Client: The target is an EF-hand domain-containing protein from Gammaproteobacteria, possibly one domain of a longer chain.
Target sequence: MAESRDYLEMTFRSINCFSNDGKLDASELGAIFDIAKRDGVVDQNEIRVLRNIISKVKPHEIDAAMLEKLNEIKNEIGL
Starting binder: MSKANAMMGVGFLEDILREIEAVYDDRRLKRKMARAALRAARKIRMYILDEPRYLRRINRVINRLRRIN

In silico complex, binder last:
């Protein structure tokens, strides 16, 4: 009861995003992070899912908007 | 979808499979997630038919997802 189920929604959303065009952009990553934040606390399940998603982003494919979003997320949750 | 992105998607779906398999308190949600992942895995498979190592990996993911369904 204390645990959020948001990490499962994040997982589901990331499947759909990746399936559409085979990459994740800054807007899609932001929407997933918004799910993690909507109840005010980012828990360890949500951090794990975010780490997995971020690990699939190739550095040479990162544009400026994605770099800024990634840094924002890393700063907020301590990655 | 590009072939390179599909190949990366194999690793992504391996991680997703582990998340789905860890669901134990809601079988309906678990099966719903498995069906979505299965659709994605079959789509990804279409782009890597000429990559034997990736094809073996995605086939394993598909088989495990089907057992959840």
All structures and binding effects discussed here are computed from structure-based predictions; none has been measured. Is the E19->N + V23->T variant predicted to bind the target more tightly or more loosely than the starting design?

Consultant: More loosely, by the prediction, so the starting design remains the current lead. In the binder's first helix, E19 forms a salt bridge with target R48; in the loop after it, V23 rests against target L8. Neither new side chain settles into a dependable position. A likely reason is that asparagine has no charge to offer R48 and threonine is more polar than valine beside L8, but the pair cannot be separated.

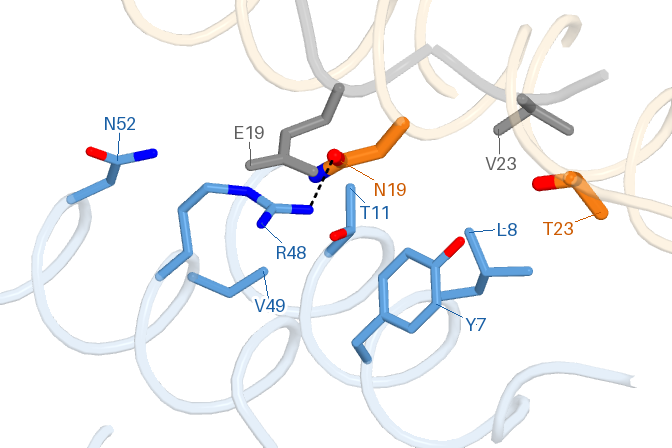
Close-up of E19->N + V23->T, with the old side chains gray, the new ones orange and the target's residues, including L8 and R48, blue. The close-ups each come from a single predicted structure, whose polar contacts are dashed; the description keeps to bonds found in a majority of the models.

Client: Would D25->E + L29->F leave the binder binding any differently from the current lead?

Consultant: No, essentially no differently, as modelled, and the lead stays as it was. D25, in the loop, touches target R5 only lightly; E25 keeps the negative charge but comes near target E3, which is also negative. L29, in the second helix, lies against target L8, and F29 does the same. One greasy side chain replacing another probably changes little there.

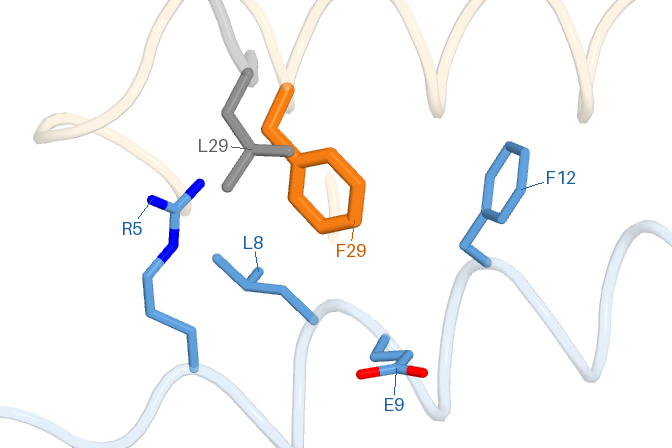
Close-up of L29->F, with target residues R5, L8, E9 and F12.

Client: Does F12->L + A40->L make the binder–target association less stable?

Consultant: No, the association is predicted to become more stable, and both substitutions carry forward into a new lead. In the first helix, the binder's F12 packs against target S14, F18 and K56; L12 keeps F18 and K56 but gives up S14. In the second helix, A40 makes only slight contact with target I15 and S19, while L40 packs against I15, F18 and S19. The larger hydrophobic side chain at 40 plausibly helps, though the two changes were made together.

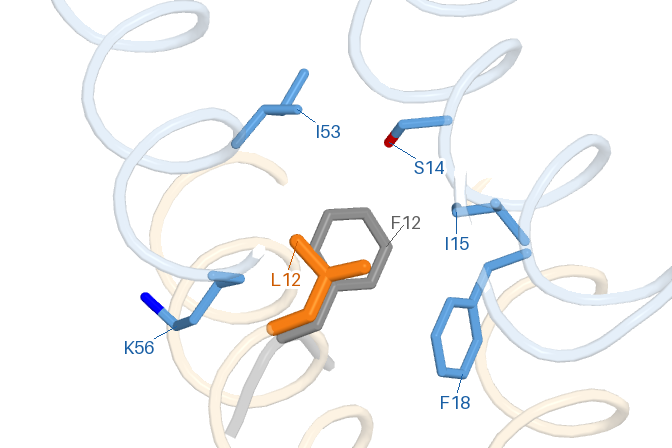
Close-up of F12->L, with target residues S14, I15, F18, I53 and K56.

Client: Next is M7->K + K32->R. Is this variant expected to bind more tightly or more loosely than the current lead?

Consultant: More tightly, according to the prediction, and both substitutions are kept. Position 7, in the first helix, has no steady contact with the target before or after. In the second helix, K32 only grazes target F12, whereas R32 packs against it. Arginine's flat, charged end often suits an aromatic ring, which may be part of the gain. Elsewhere, M1 picks up target F18, while N5 loses G22 and L12 loses K56.

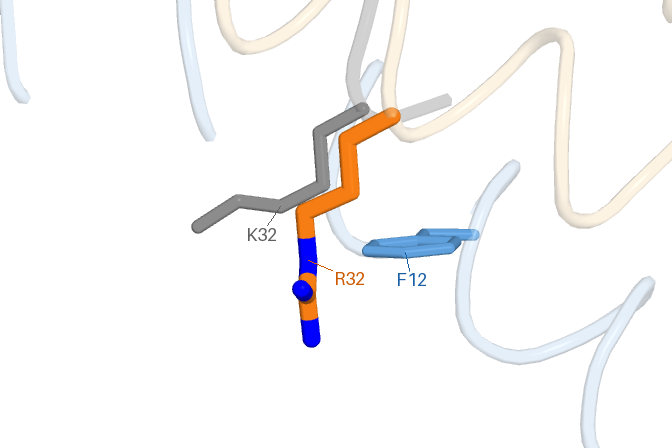
Close-up of K32->R, with target residue F12.

Client: Would R32->A + A37->S change how strongly the binder holds the target?

Consultant: Yes, it is predicted to bind much more weakly, so R32 and A37 stay. R32 packs against target F12, and A37, also in the second helix, lightly touches target I15. Neither replacement has a reliable modelled position. Alanine is probably too small to cover F12 as arginine does, but the serine was introduced at the same time and may share the blame.

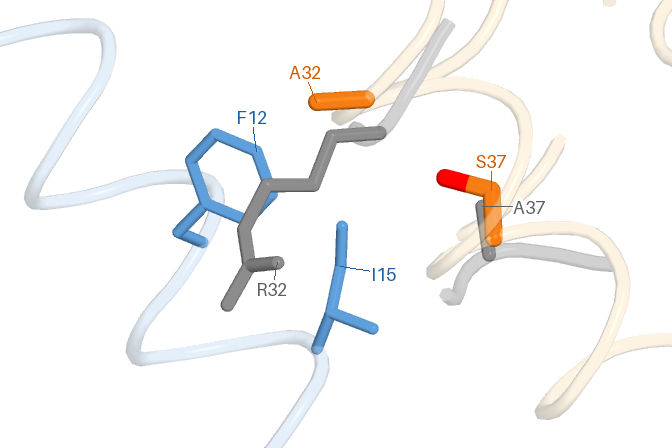
Close-up of R32->A + A37->S, with target residues F12 and I15.

Client: Does G11->A + D15->M make the association less stable?

Consultant: Yes, much less stable in the prediction, and the lead is unchanged. Both positions are in the first helix. G11 barely meets target K56, while A11 packs against it. D15 sits against target N52 and forms a salt bridge with K56; M15 keeps N52 but cannot make the salt bridge. N5 gains target G22, and L12 loses I53. These modest shifts don't explain so large a drop, nor show which substitution matters more.

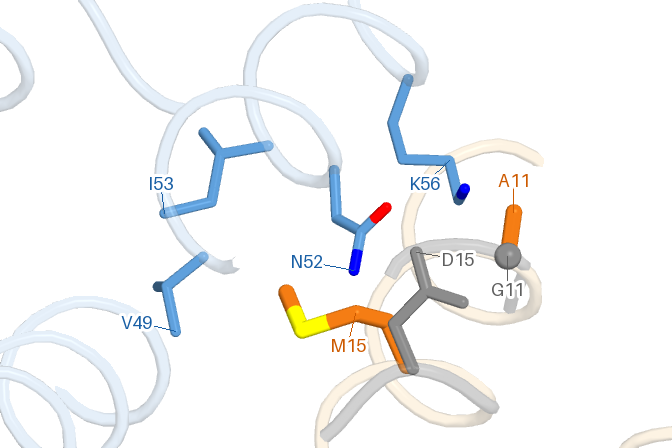
Close-up of G11->A + D15->M, with target residues V49, N52, I53 and K56.

Client: Take E19->A + L40->Q. Does the prediction have it binding more tightly or more loosely than the current lead?

Consultant: Far more loosely, so E19 and L40 are retained. E19 pairs with the positive charge of target R48, and L40 packs against target I15, F18 and S19. Neither new side chain is placed dependably. Alanine removes a charge and glutamine puts a polar group in a largely hydrophobic spot; either could plausibly hurt, and this variant doesn't separate them.

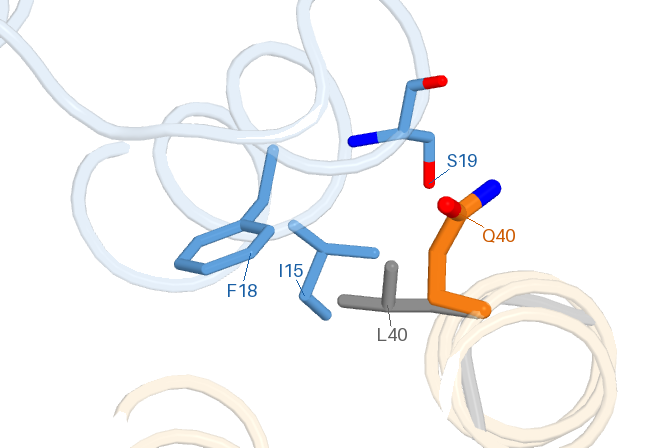
Close-up of L40->Q, laid onto the earlier design's pose, with target residues I15, F18 and S19.

Client: Would L40->I, on its own, leave the binding any different?

Consultant: Yes, much weaker, by the prediction, and L40 stays. This substitution is isolated, so the loss belongs to position 40. L40 reaches target I15, F18 and S19; the model gives I40 no trustworthy placement. Isoleucine is about as hydrophobic and as large as leucine, so the difference probably lies in its shape, which branches closer to the backbone.

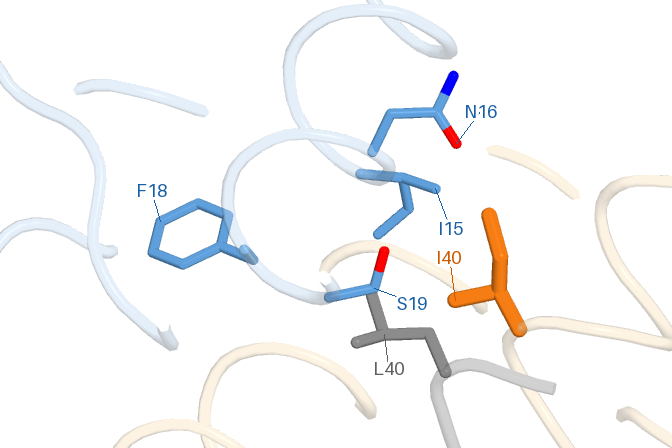
Close-up of L40->I, with target residues I15, N16, F18 and S19.

Client: Does R32->I make the association less stable?

Consultant: Yes, it is predicted to be less stable, though the drop is smaller than the last one, and R32 remains in the lead. Both arginine and isoleucine pack against target F12, so contact alone doesn't account for the result. What isoleucine lacks is the positive charge, which probably favors arginine beside the aromatic ring.

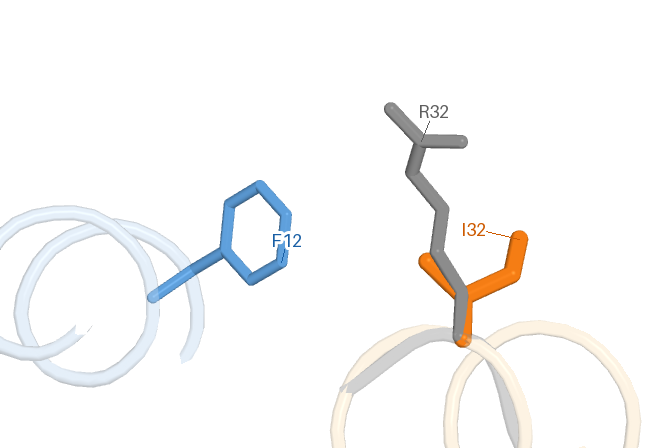
Close-up of R32->I, with target residue F12.

Client: With L12->W, should we expect tighter or looser binding than the current lead?

Consultant: Much looser, as computed, so L12 is kept. In the first helix, L12 packs against target F18 and I53. W12 touches S14, F18 and K56 instead, and M1 loses its contact with F18. The tryptophan makes plenty of contact, yet the design fares badly; its bulk is probably too much for this spot.

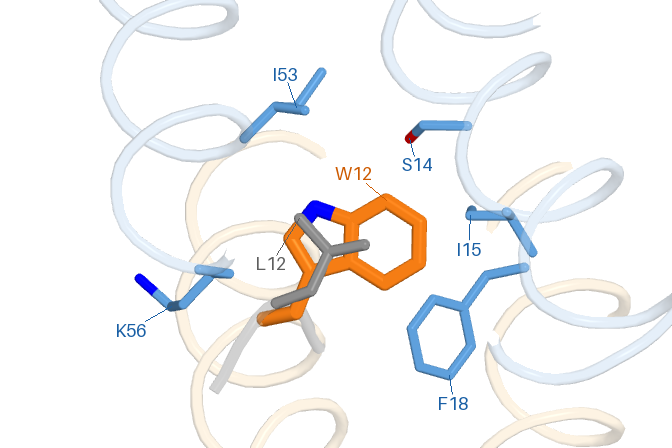
Close-up of L12->W, with target residues S14, I15, F18, I53 and K56.

Client: Would N5->Q make any difference to how the binder holds the target?

Consultant: Yes, the prediction is weaker binding, and N5 stays. Near the start of the first helix, N5 packs against target K23, in a loop; Q5 shifts to the neighboring G22. I44 gains target F18, but M1 loses F18 and R32 loses F12. Glutamine has the same polar group on a longer side chain, so the extra length is the likeliest cause.

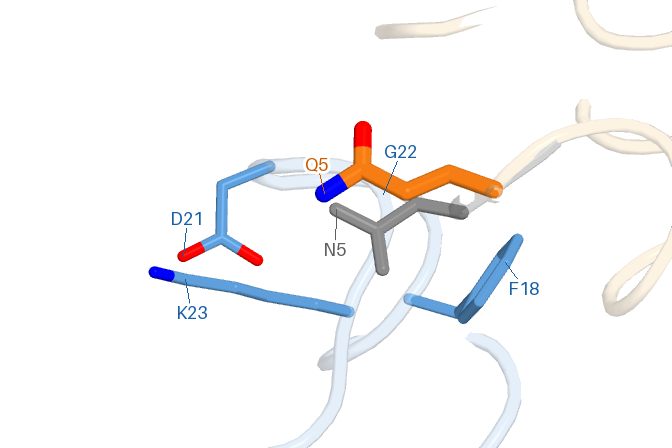
Close-up of N5->Q, with target residues F18, D21, G22 and K23.

Client: Does N5->S + G11->W make the association less stable?

Consultant: Yes, far less stable in the prediction, and the lead stands. S5 leaves target K23, packs against G22 and hydrogen-bonds to that residue's backbone through its side chain. W11 packs against target K56, which G11 barely touches, and L12 gains K56 too. On contacts alone this looks like an improvement, so they don't explain the loss. Swapping the smallest residue for the largest at position 11 may be to blame, but that remains a guess.

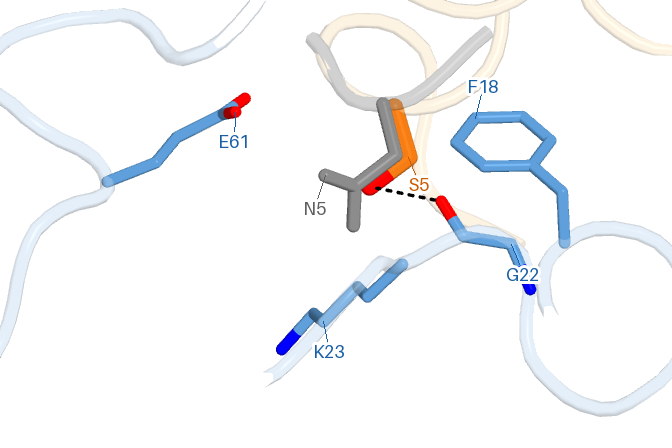
Close-up of N5->S, with target residues F18, G22, K23 and E61.

Client: And N5->L + D15->Y: is tighter or looser binding predicted, compared with the current lead?

Consultant: Much looser, so neither substitution is adopted. N5 lies against target K23, while D15 packs against N52 and pairs with K56. The model places neither L5 nor Y15 reliably. A hydrophobic leucine is probably a poor match for the charged K23, but the share owed to each change is unknown.

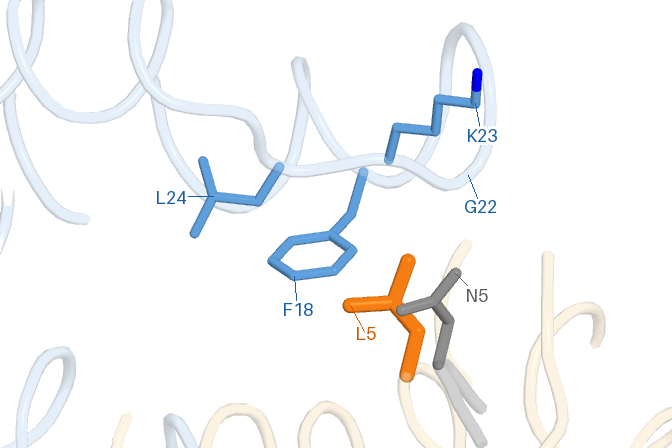
Close-up of N5->L, with target residues F18, G22, K23 and L24.

Client: Would A4->K + A37->N alter the predicted binding?

Consultant: Yes, it becomes much weaker, and both alanines stay. A4, in the first helix, lightly touches target E61; A37, in the second, lightly touches target I15. Neither new side chain finds a dependable position. Lysine's charge is opposite to that of E61, yet no benefit shows. Asparagine's polarity near I15 may be a cost, though the two effects can't be told apart.

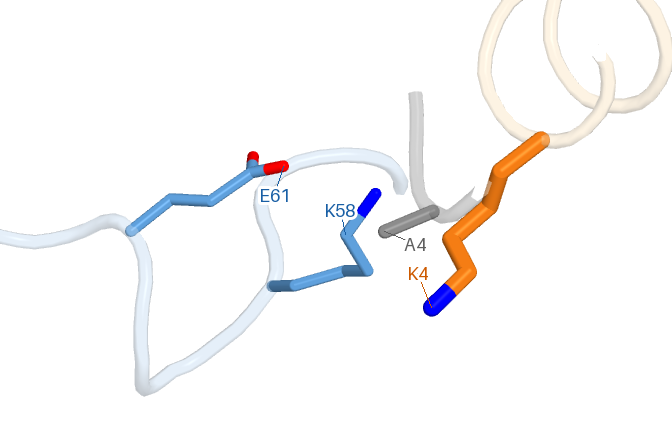
Close-up of A4->K, with target residues K58 and E61.

Client: Does I16->S make the association less stable?

Consultant: No, it is predicted to become more stable, and S16 joins the lead. In the first helix, I16 packs against target T11 and I15; S16 keeps I15 only. Meanwhile E19, one turn along, adds target V49 to its contacts. The gain is surprising, since a hydrophobic side chain has given way to a small polar one. The smaller residue may let its surroundings fit better, but the contacts don't establish that.

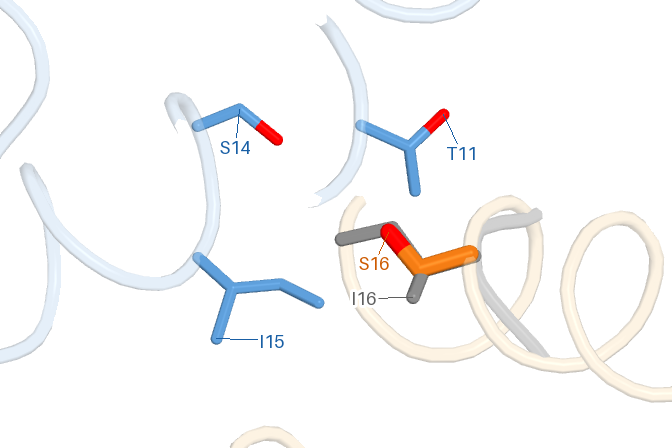
Close-up of I16->S, with target residues T11, S14 and I15.

Client: Is the L29->Y + A36->D variant predicted to bind more tightly or more loosely than this new lead?

Consultant: Far more loosely, so L29 and A36 stay. Both are in the second helix: L29 touches target L8 lightly, and A36 packs against target F12. Neither replacement is modelled in a reliable position. A negative charge against the hydrophobic ring of F12 is a plausible cause, though the tyrosine could contribute as well.

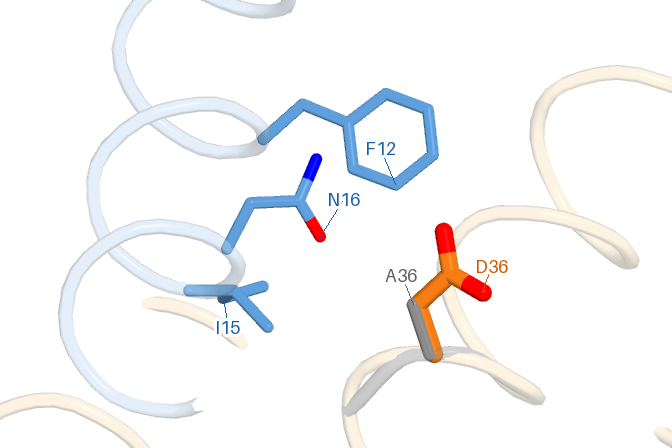
Close-up of A36->D, laid onto the earlier design's pose, with target residues F12, I15 and N16.

Client: Would D15->V + E51->D leave the binding any different?

Consultant: No, essentially the same, by the prediction, and the lead is unchanged. D15 packs against target N52 and forms a salt bridge with K56; V15 touches both residues but carries no charge. E51, in a loop, has no steady contact with the target, and neither does D51. L29 gains target F12 as A36 loses it. Valine's contacts may make up for the missing salt bridge.

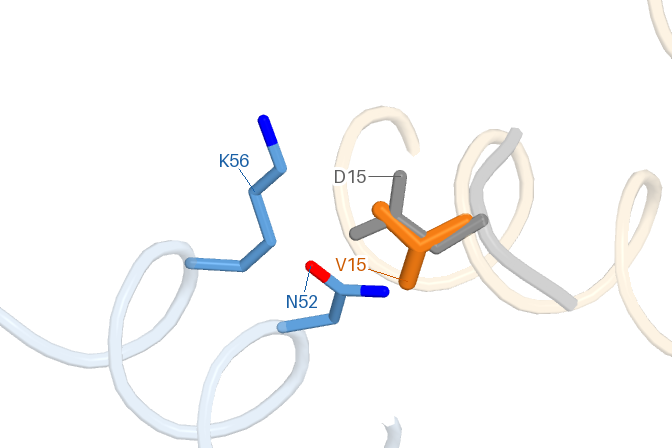
Close-up of D15->V, with target residues N52 and K56.

Client: Which design is the overall best, then?

Consultant: The lead set by I16->S, which also carries F12->L, A40->L, M7->K and K32->R. It is predicted to bind far more strongly than the starting design.
Final binder: MSKANAKMGVGLLEDSLREIEAVYDDRRLKRRMARAALRLARKIRMYILDEPRYLRRINRVINRLRRIN

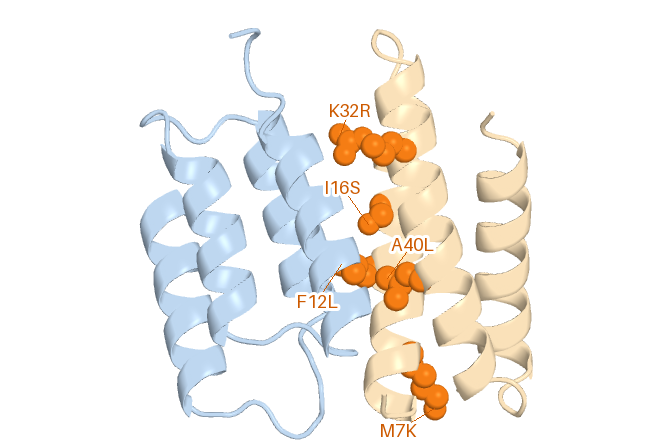
The whole final complex, with the target pale blue, the binder pale orange and the side chains that differ from the start shown as orange spheres.

Client: What does this target want from a binder?

Consultant: The predictions favor two helices that each match a different part of the surface. Position 40 has the clearest demand: leucine, against target I15, F18 and S19. Isoleucine alone loses badly there, and glutamine fails in a pair. Position 12 also favors leucine, against F18; tryptophan is too much.

Position 32 favors arginine over target F12. Isoleucine is worse, and alanine fails alongside another change. Nearby, A36 and A37 are best left small and uncharged, though every substitution tried at either came with a second one.

Position 5 favors asparagine near K23. Glutamine alone is worse, and serine and leucine both sit in losing pairs. Position 16 favors serine over isoleucine, for reasons the contacts leave open.

A negative charge at position 19 suits target R48, and both variants that remove it lose, each with a partner change. The charge at position 15 looks less essential: valine holds level, while methionine and tyrosine appear in losing pairs. Glycine at 11 is also safest kept, since both pairs that alter it do badly.

The broader caution is that more contact does not guarantee a better prediction. The side chain's size, shape and charge have to suit the spot as well.